# Mutations in a nanobody designed against an AlpA family protein

The target was an AlpA family phage regulatory protein from the Rhizobium/Agrobacterium group.

Target sequence: MPNTTTPCILLDSAAIKKVAPVSNMTLWRWMRDGKFPSPLKVAGRNFWKSDEIEAWINDLSAKRHVHMAIPGKVA

Starting nanobody binder, numbered sequentially along the chain: QVQLVESGGGLAKPGGSLRLSCVATGTISSINIMGWYRQAPGKDRELVAEIDSDGSTIYADSVKGRFTISRDDAKNAVYLQMSDLKSEDTAVYYCNIVEITDDSDDFDYDDYWGQGTRVTVSS

Co-folded model of the target and the binder:
Amino acid sequence: MPNTTTPCILLDSAAIKKVAPVSNMTLWRWMRDGKFPSPLKVAGRNFWKSDEIEAWINDLSAKRHVHMAIPGKVA
Amino acid sequence: QVQLVESGGGLAKPGGSLRLSCVATGTISSINIMGWYRQAPGKDRELVAEIDSDGSTIYADSVKGRFTISRDDAKNAVYLQMSDLKSEDTAVYYCNIVEITDDSDDFDYDDYWGQGTRVTVSS
């Protein structure tokens, strides 16, 4: 729901921590396993493309129903 | 600044064993991944095994059941026990450490590489 018209920008490491509030080890494992976007190196620092992060969030939304134990929930 | 010192490479016969050691000097984050990569002549560098600071491991399919990675956090060391060696294991083996920022900080990471230790398996 955020970013309906946001242009593609570079997000820094602080922004990534807010987007994915998990341990830094978990985030690294997700990147290693291809389950989270990998960064671009710019002047020795890591940045992430915002459109790739939005796509990652959208993919999570598509999967959220799989753990619910509520009878009759439409998939 | 982190420096990695590898040892334990050498000559082995098929079916033999070697144990690689890698010790990091300097200060590293308590959140880290230690691993071994190898590069055979004419081939790209490939992952052999890795172990993270929580003890989780990953092995290349070609070495599963033959190689065991372990770590000793008190020594900042990572080890690769290689058993049932094959000629296909001949390569330069590189120690790698990925240092990950503490959870109190923004997410970031850096990696460090050793100079390599040669393993040769020949009949």

All structures and binding outcomes were computed predictions, untested by experiment.

Step 1. With glutamate in place of the binder's Asp52, lysine in place of Val98, tryptophan in place of Phe107 and histidine in place of Tyr109, binding was expected to fall sharply. No reliable complex emerged. Val98, Phe107 and Tyr109 had all rested against target Trp28, so added charge or bulk may have disrupted a hydrophobic cluster. The starting design remained the current lead.

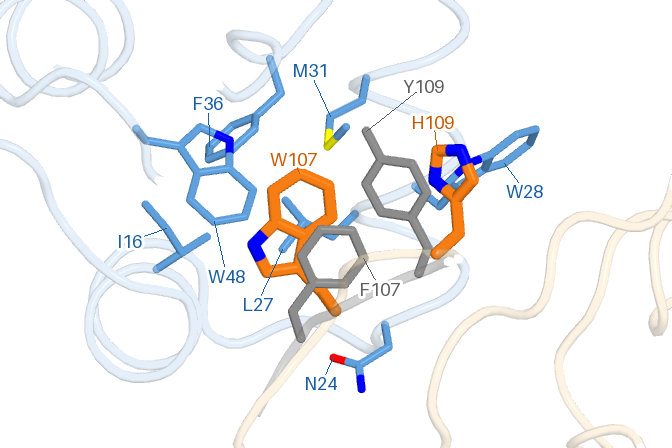
Trp107 and His109 overlaid on the earlier pose near target Trp28 and Met31, with old side chains gray, new ones orange and target residues blue. Here and below, any dashes link polar atoms that lie close in one sampled model; the text goes by what most predictions agree on, which may be fewer bonds.

Step 2. With glutamate in place of Asp102 and leucine in place of Phe107, the variant was predicted to bind less well than the current lead. Leu107 still reached target Leu27 and Trp48 but no longer Trp28 or Met31, suggesting incomplete filling of that hydrophobic patch. Glu102 hydrogen-bonded to the target backbone, while neighboring binder residues lost hydrogen bonds.

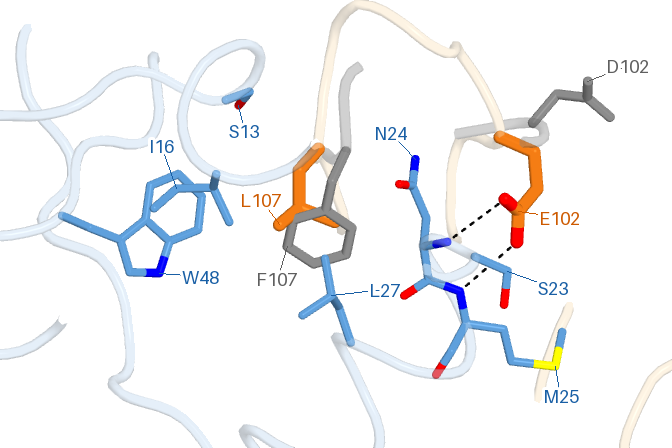
Leu107 and Glu102 with target Asn24, Leu27 and Trp48.

Step 3. The verdict on leucine in place of Asp54 and glutamate in place of Phe107 was much poorer predicted binding. The variant could not be placed confidently. Asp54 had made no lasting contact, so a charge in the hydrophobic site of Phe107 was the likelier cause.

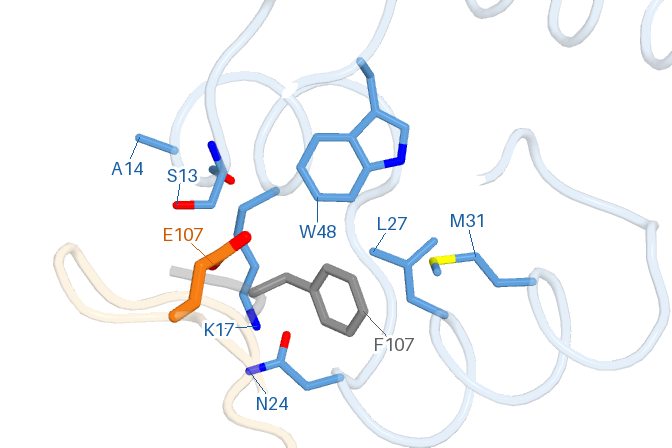
Glu107 overlaid on the earlier pose near target Leu27, Met31 and Trp48.

Step 4. With leucine in place of Ile31, lysine in place of Ile58, proline in place of Ser104 and tyrosine in place of Asp106, computed affinity improved. Leu31 settled against target Met25, which isoleucine had only grazed. Tyr106 added a backbone hydrogen bond to target Asn24, and Phe107 gained contact with target Ile16 and Lys17, although Asp102 and Asp103 lost some contacts. Proline may have stiffened the CDR3 loop, but no mutation was tested alone. All four were carried forward.

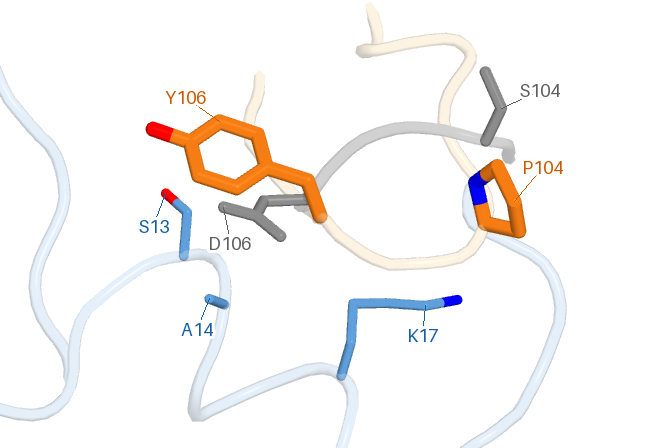
Tyr106 and Pro104 with target Ser13, Ala14 and Lys17.

Step 5. Predicted affinity with serine in place of Asp103 and leucine in place of Phe107 was greatly reduced. Ser103 kept the backbone hydrogen bond to target Asn24, but Leu107 again missed target Trp28 and Met31. New salt bridges elsewhere apparently could not compensate.

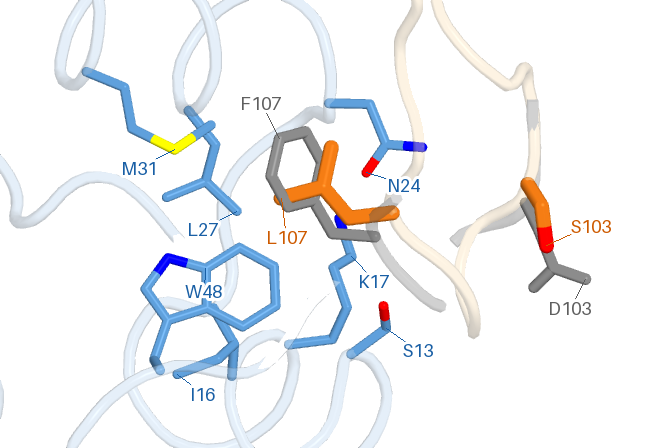
Leu107 and Ser103 with target Asn24, Leu27 and Met31.

Step 6. Serine in place of Thr101 and threonine in place of Asp111 made little difference to modelled binding. Serine, which also carries a hydroxyl, preserved the hydrogen bonds to target Asn24, and position 111 had no stable contact either way. Neither mutation was kept.

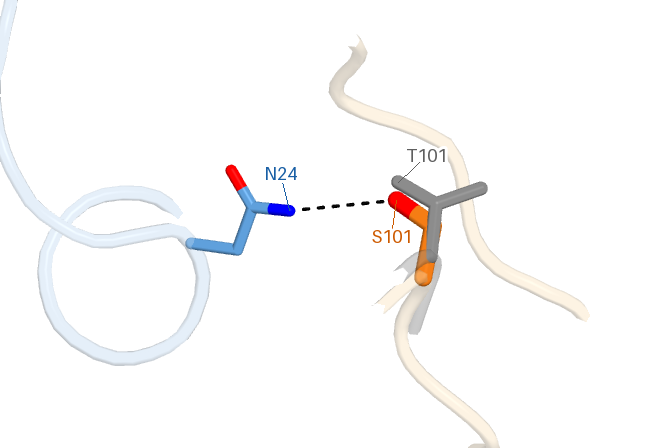
Serine in place of Thr101, beside target Asn24.

Step 7. With tryptophan in place of Glu50 and serine in place of Tyr106, binding was expected to hold. Trp50 exchanged a salt bridge with target Arg32 for packing against it, while Ser106 traded packing for a hydrogen bond to target Ser13. These exchanges may have balanced, and the current lead stayed.

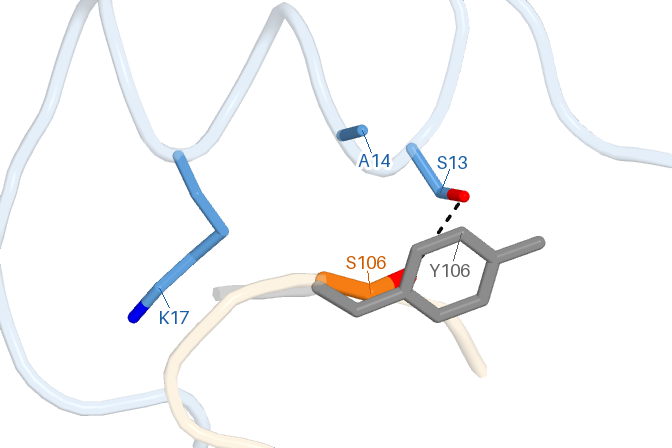
Ser106 with target Ser13, Ala14 and Lys17.

Step 8. A variant with methionine in place of Asp105 and glutamate in place of Asp110 was predicted to match the current lead, and was not adopted. Position 105 only brushed the target before and after. Glu110 lost a salt bridge to target Lys41, which therefore seemed dispensable.

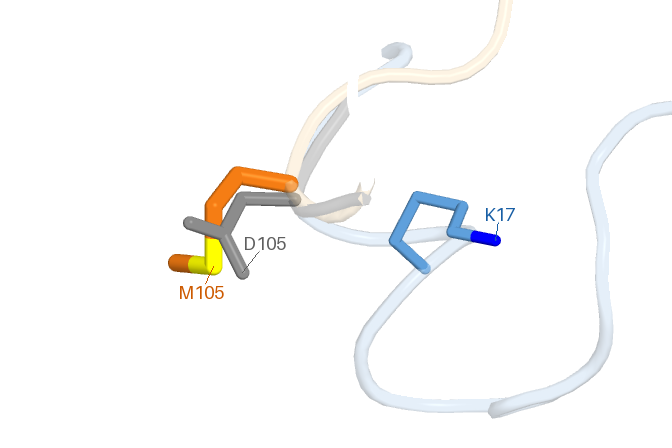
Methionine in place of Asp105, near target Lys17.

Step 9. The result of phenylalanine in place of Tyr106, histidine in place of Phe107, methionine in place of Asp108 and phenylalanine in place of Tyr109 was far poorer predicted binding. No dependable pose was found. A smaller, more polar ring at 107 plausibly suited the hydrophobic patch badly, and methionine could hardly reproduce the hydrogen bond from Asp108 to target Asn46.

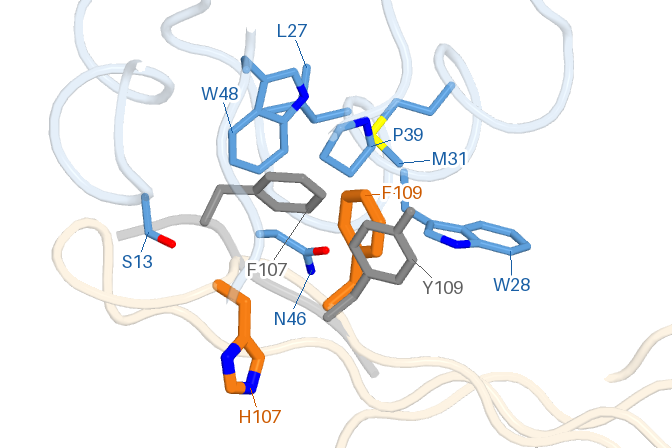
His107 and Phe109 overlaid on the earlier pose near target Trp28, Pro39 and Trp48.

Step 10. With tyrosine in place of Val98 and leucine in place of Asp108, computed affinity declined steeply. Tyr98 still lay against target Trp28, but Leu108 lost the hydrogen bond to target Asn46, and binder Phe107 and Tyr109 shed contacts. Either extra bulk or the missing polar group could have unsettled the loop.

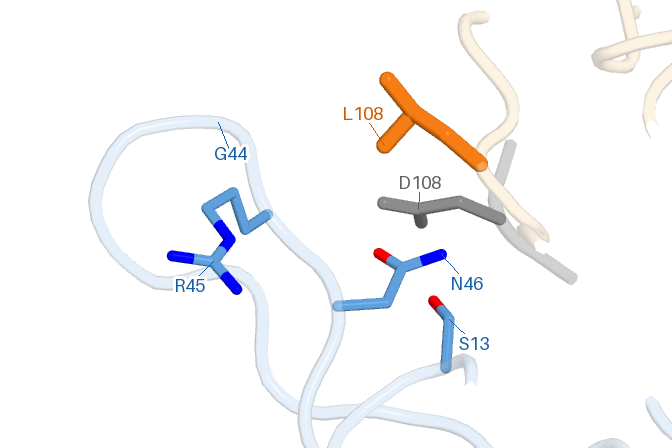
Leu108 with target Ser13, Arg45 and Asn46.

Step 11. Predicted affinity with isoleucine in place of Leu31, glycine in place of both Val98 and Asp102, and serine in place of Pro104 was much reduced. No credible complex formed in the model. Two mutations undid part of step 4, while the glycines removed the valine that had met target Trp28 and probably loosened CDR3.

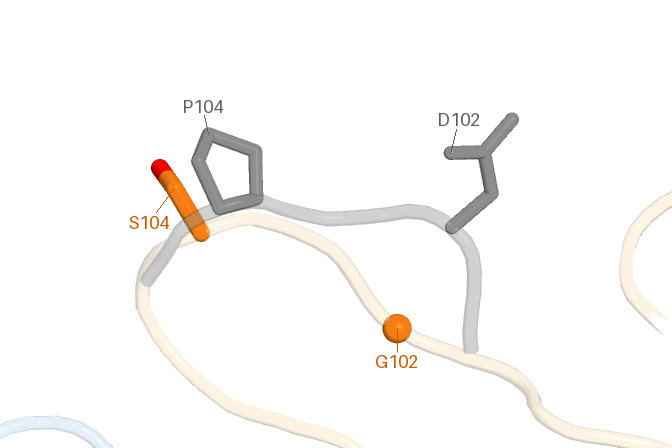
Ser104 and Gly102, with no target residue near enough to draw.

Step 12. With alanine in place of Ile33, tyrosine in place of Asp52, leucine in place of Ile100 and glutamate in place of Asp108, the variant was predicted to trail the current lead. Leu100 and Glu108 kept their main partners. However, Ala33 and Leu31 lost target Met25, and Tyr52 gave up the salt bridge to target Arg29, either of which might explain the decline.

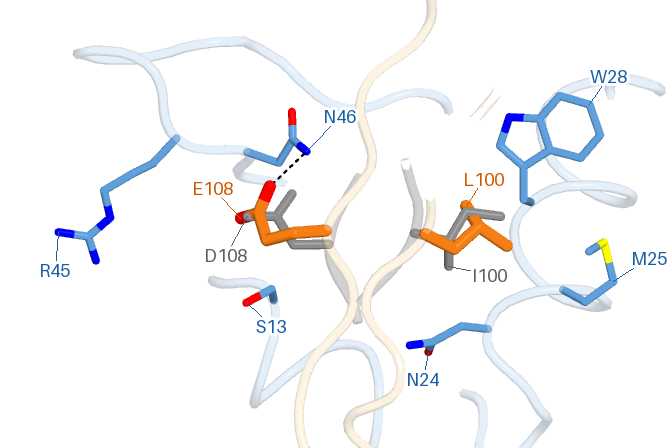
Leu100 and Glu108 with target Met25, Trp28 and Asn46.

Step 13. For arginine in place of Lys58, glycine in place of Asp105, phenylalanine in place of Tyr106 and histidine in place of Tyr109, the prediction was much poorer binding. Arg58 put positive charge near target Arg29 as well as Arg32, and Phe106 made no lasting contact. His109 retained target Trp28 but lost Met31, Pro39 and Asn46. Repulsion and reduced packing may both have contributed.

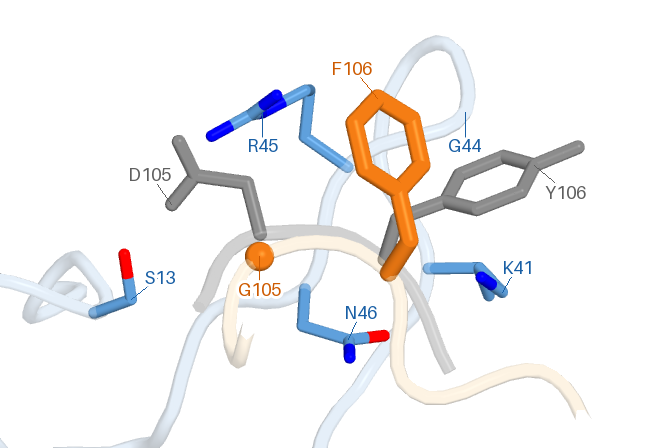
Phe106 and Gly105 near target Ser13 and Asn46, with the old binder overlaid on the new pose.

Step 14. With serine in place of Glu50, valine in place of Thr101, and tyrosine in place of both Asp103 and Phe107, computed affinity declined. Tyr107 kept the main hydrophobic contacts, but Ser50 lost the salt bridge to target Arg32, and Val101 lacked the hydroxyl that had bonded to target Asn24. Binder Tyr109 also lost packing, so the cause could not be isolated.

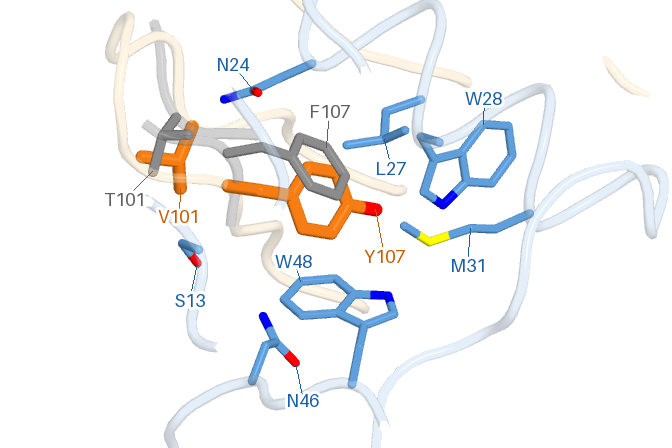
Tyr107 and Val101 with target Asn24, Trp28 and Trp48.

Step 15. Modelled affinity with histidine in place of Leu31, serine in place of Val98, aspartate in place of Tyr106 and phenylalanine in place of Tyr109 was reduced. Most contacts survived, and Ser98 even hydrogen-bonded to target Trp28. Beyond some lost interactions around target Ser13, Ala14 and Ile16, the contacts offered little explanation.

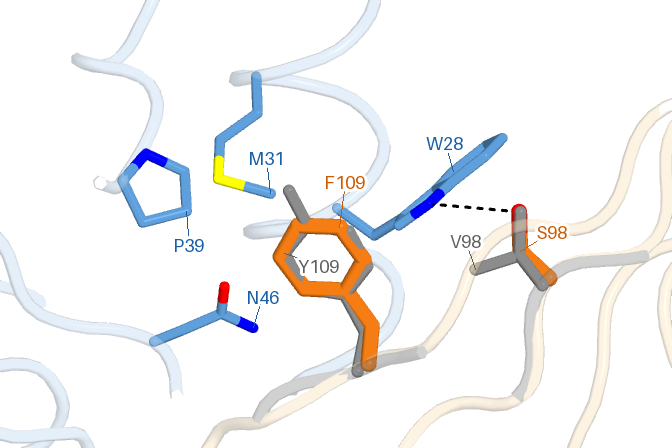
Phe109 and Ser98 with target Trp28, Met31 and Pro39.

Step 16. Tyrosine in place of Leu31, asparagine in place of Val98, glutamine in place of Asp103 and tryptophan in place of Phe107 severely impaired predicted binding. The binder shifted, Gln103 disengaged, and Thr101 lost its side-chain hydrogen bond to target Asn24. Trp107 no longer met target Trp48, perhaps because the larger ring could not sit as phenylalanine had.

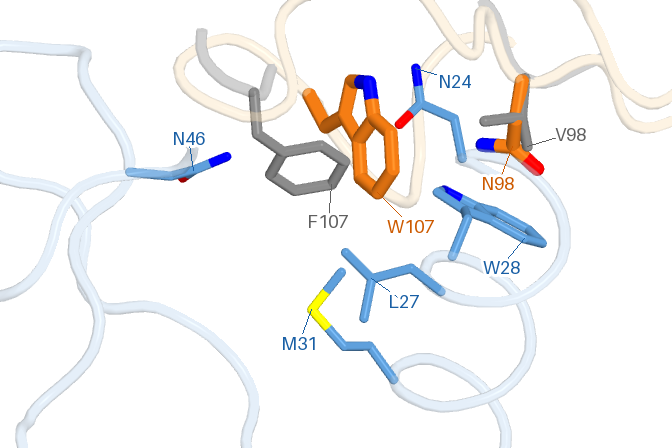
Trp107 and Asn98 near target Leu27 and Trp28, with the old binder overlaid on the new pose.

Step 17. With aspartate in place of Glu50 and glutamate in place of Asp103, predicted affinity improved. Asp50 formed salt bridges with target Arg29 and Arg32, whereas glutamate had engaged only the latter, and binder Tyr37 gained a hydrogen bond to target Arg32. Glu103 kept the backbone bond to target Asn24, while nearby loop contacts rearranged. Better charge pairing was a plausible cause, though the mutations were not separated. Both were kept.

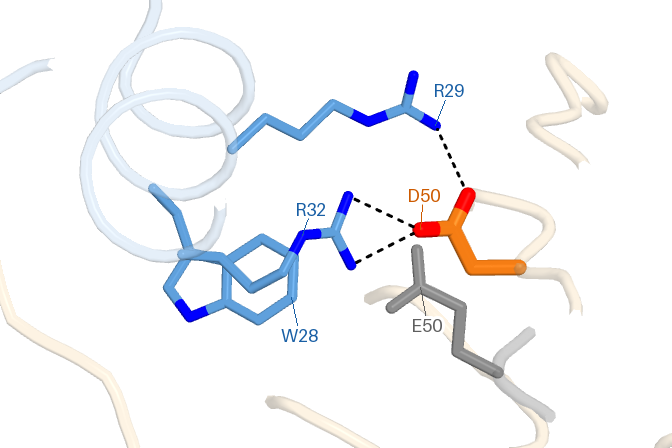
Asp50 with target Trp28, Arg29 and Arg32.

The best design combined the mutations of steps 4 and 17. It was predicted to bind far better than the starting nanobody, with moderate confidence in the interface.

Final sequence: QVQLVESGGGLAKPGGSLRLSCVATGTISSLNIMGWYRQAPGKDRELVADIDSDGSTKYADSVKGRFTISRDDAKNAVYLQMSDLKSEDTAVYYCNIVEITDEPDYFDYDDYWGQGTRVTVSS

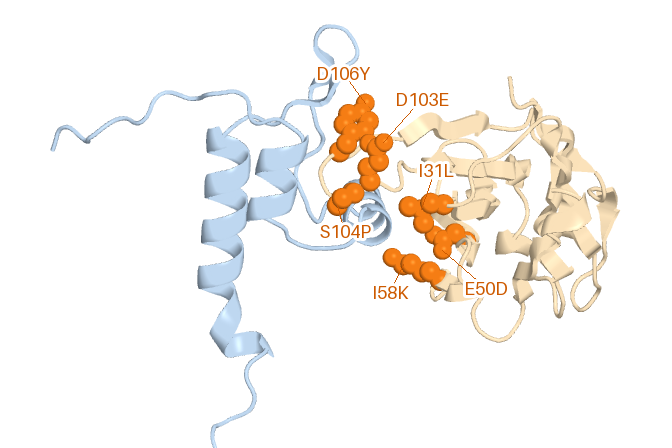
The final complex, with the target pale blue, the binder pale orange and mutated side chains as orange spheres.

Overall, the predictions favored close hydrophobic packing around target Trp28. Binder Phe107 covered target Leu27, Trp28, Met31 and Trp48, supported by compact Val98 and aromatic Tyr109, while aliphatic Leu31, Ile33 and Ile100 covered target Met25. Every variant altering position 98, 107 or 109 fared worse, although each carried other mutations too.

Around that core, the predictions favored short acidic side chains at binder positions 50 and 52 facing target Arg29 and Arg32, a small hydroxyl side chain at 101 for target Asn24, and aspartate at 108 for target Asn46. Positions 105, 110 and 111 tolerated some change. The predictions argued against resizing or adding polarity at 98 and 107, and more tentatively against new glycines in CDR3 or an arginine facing the target's own.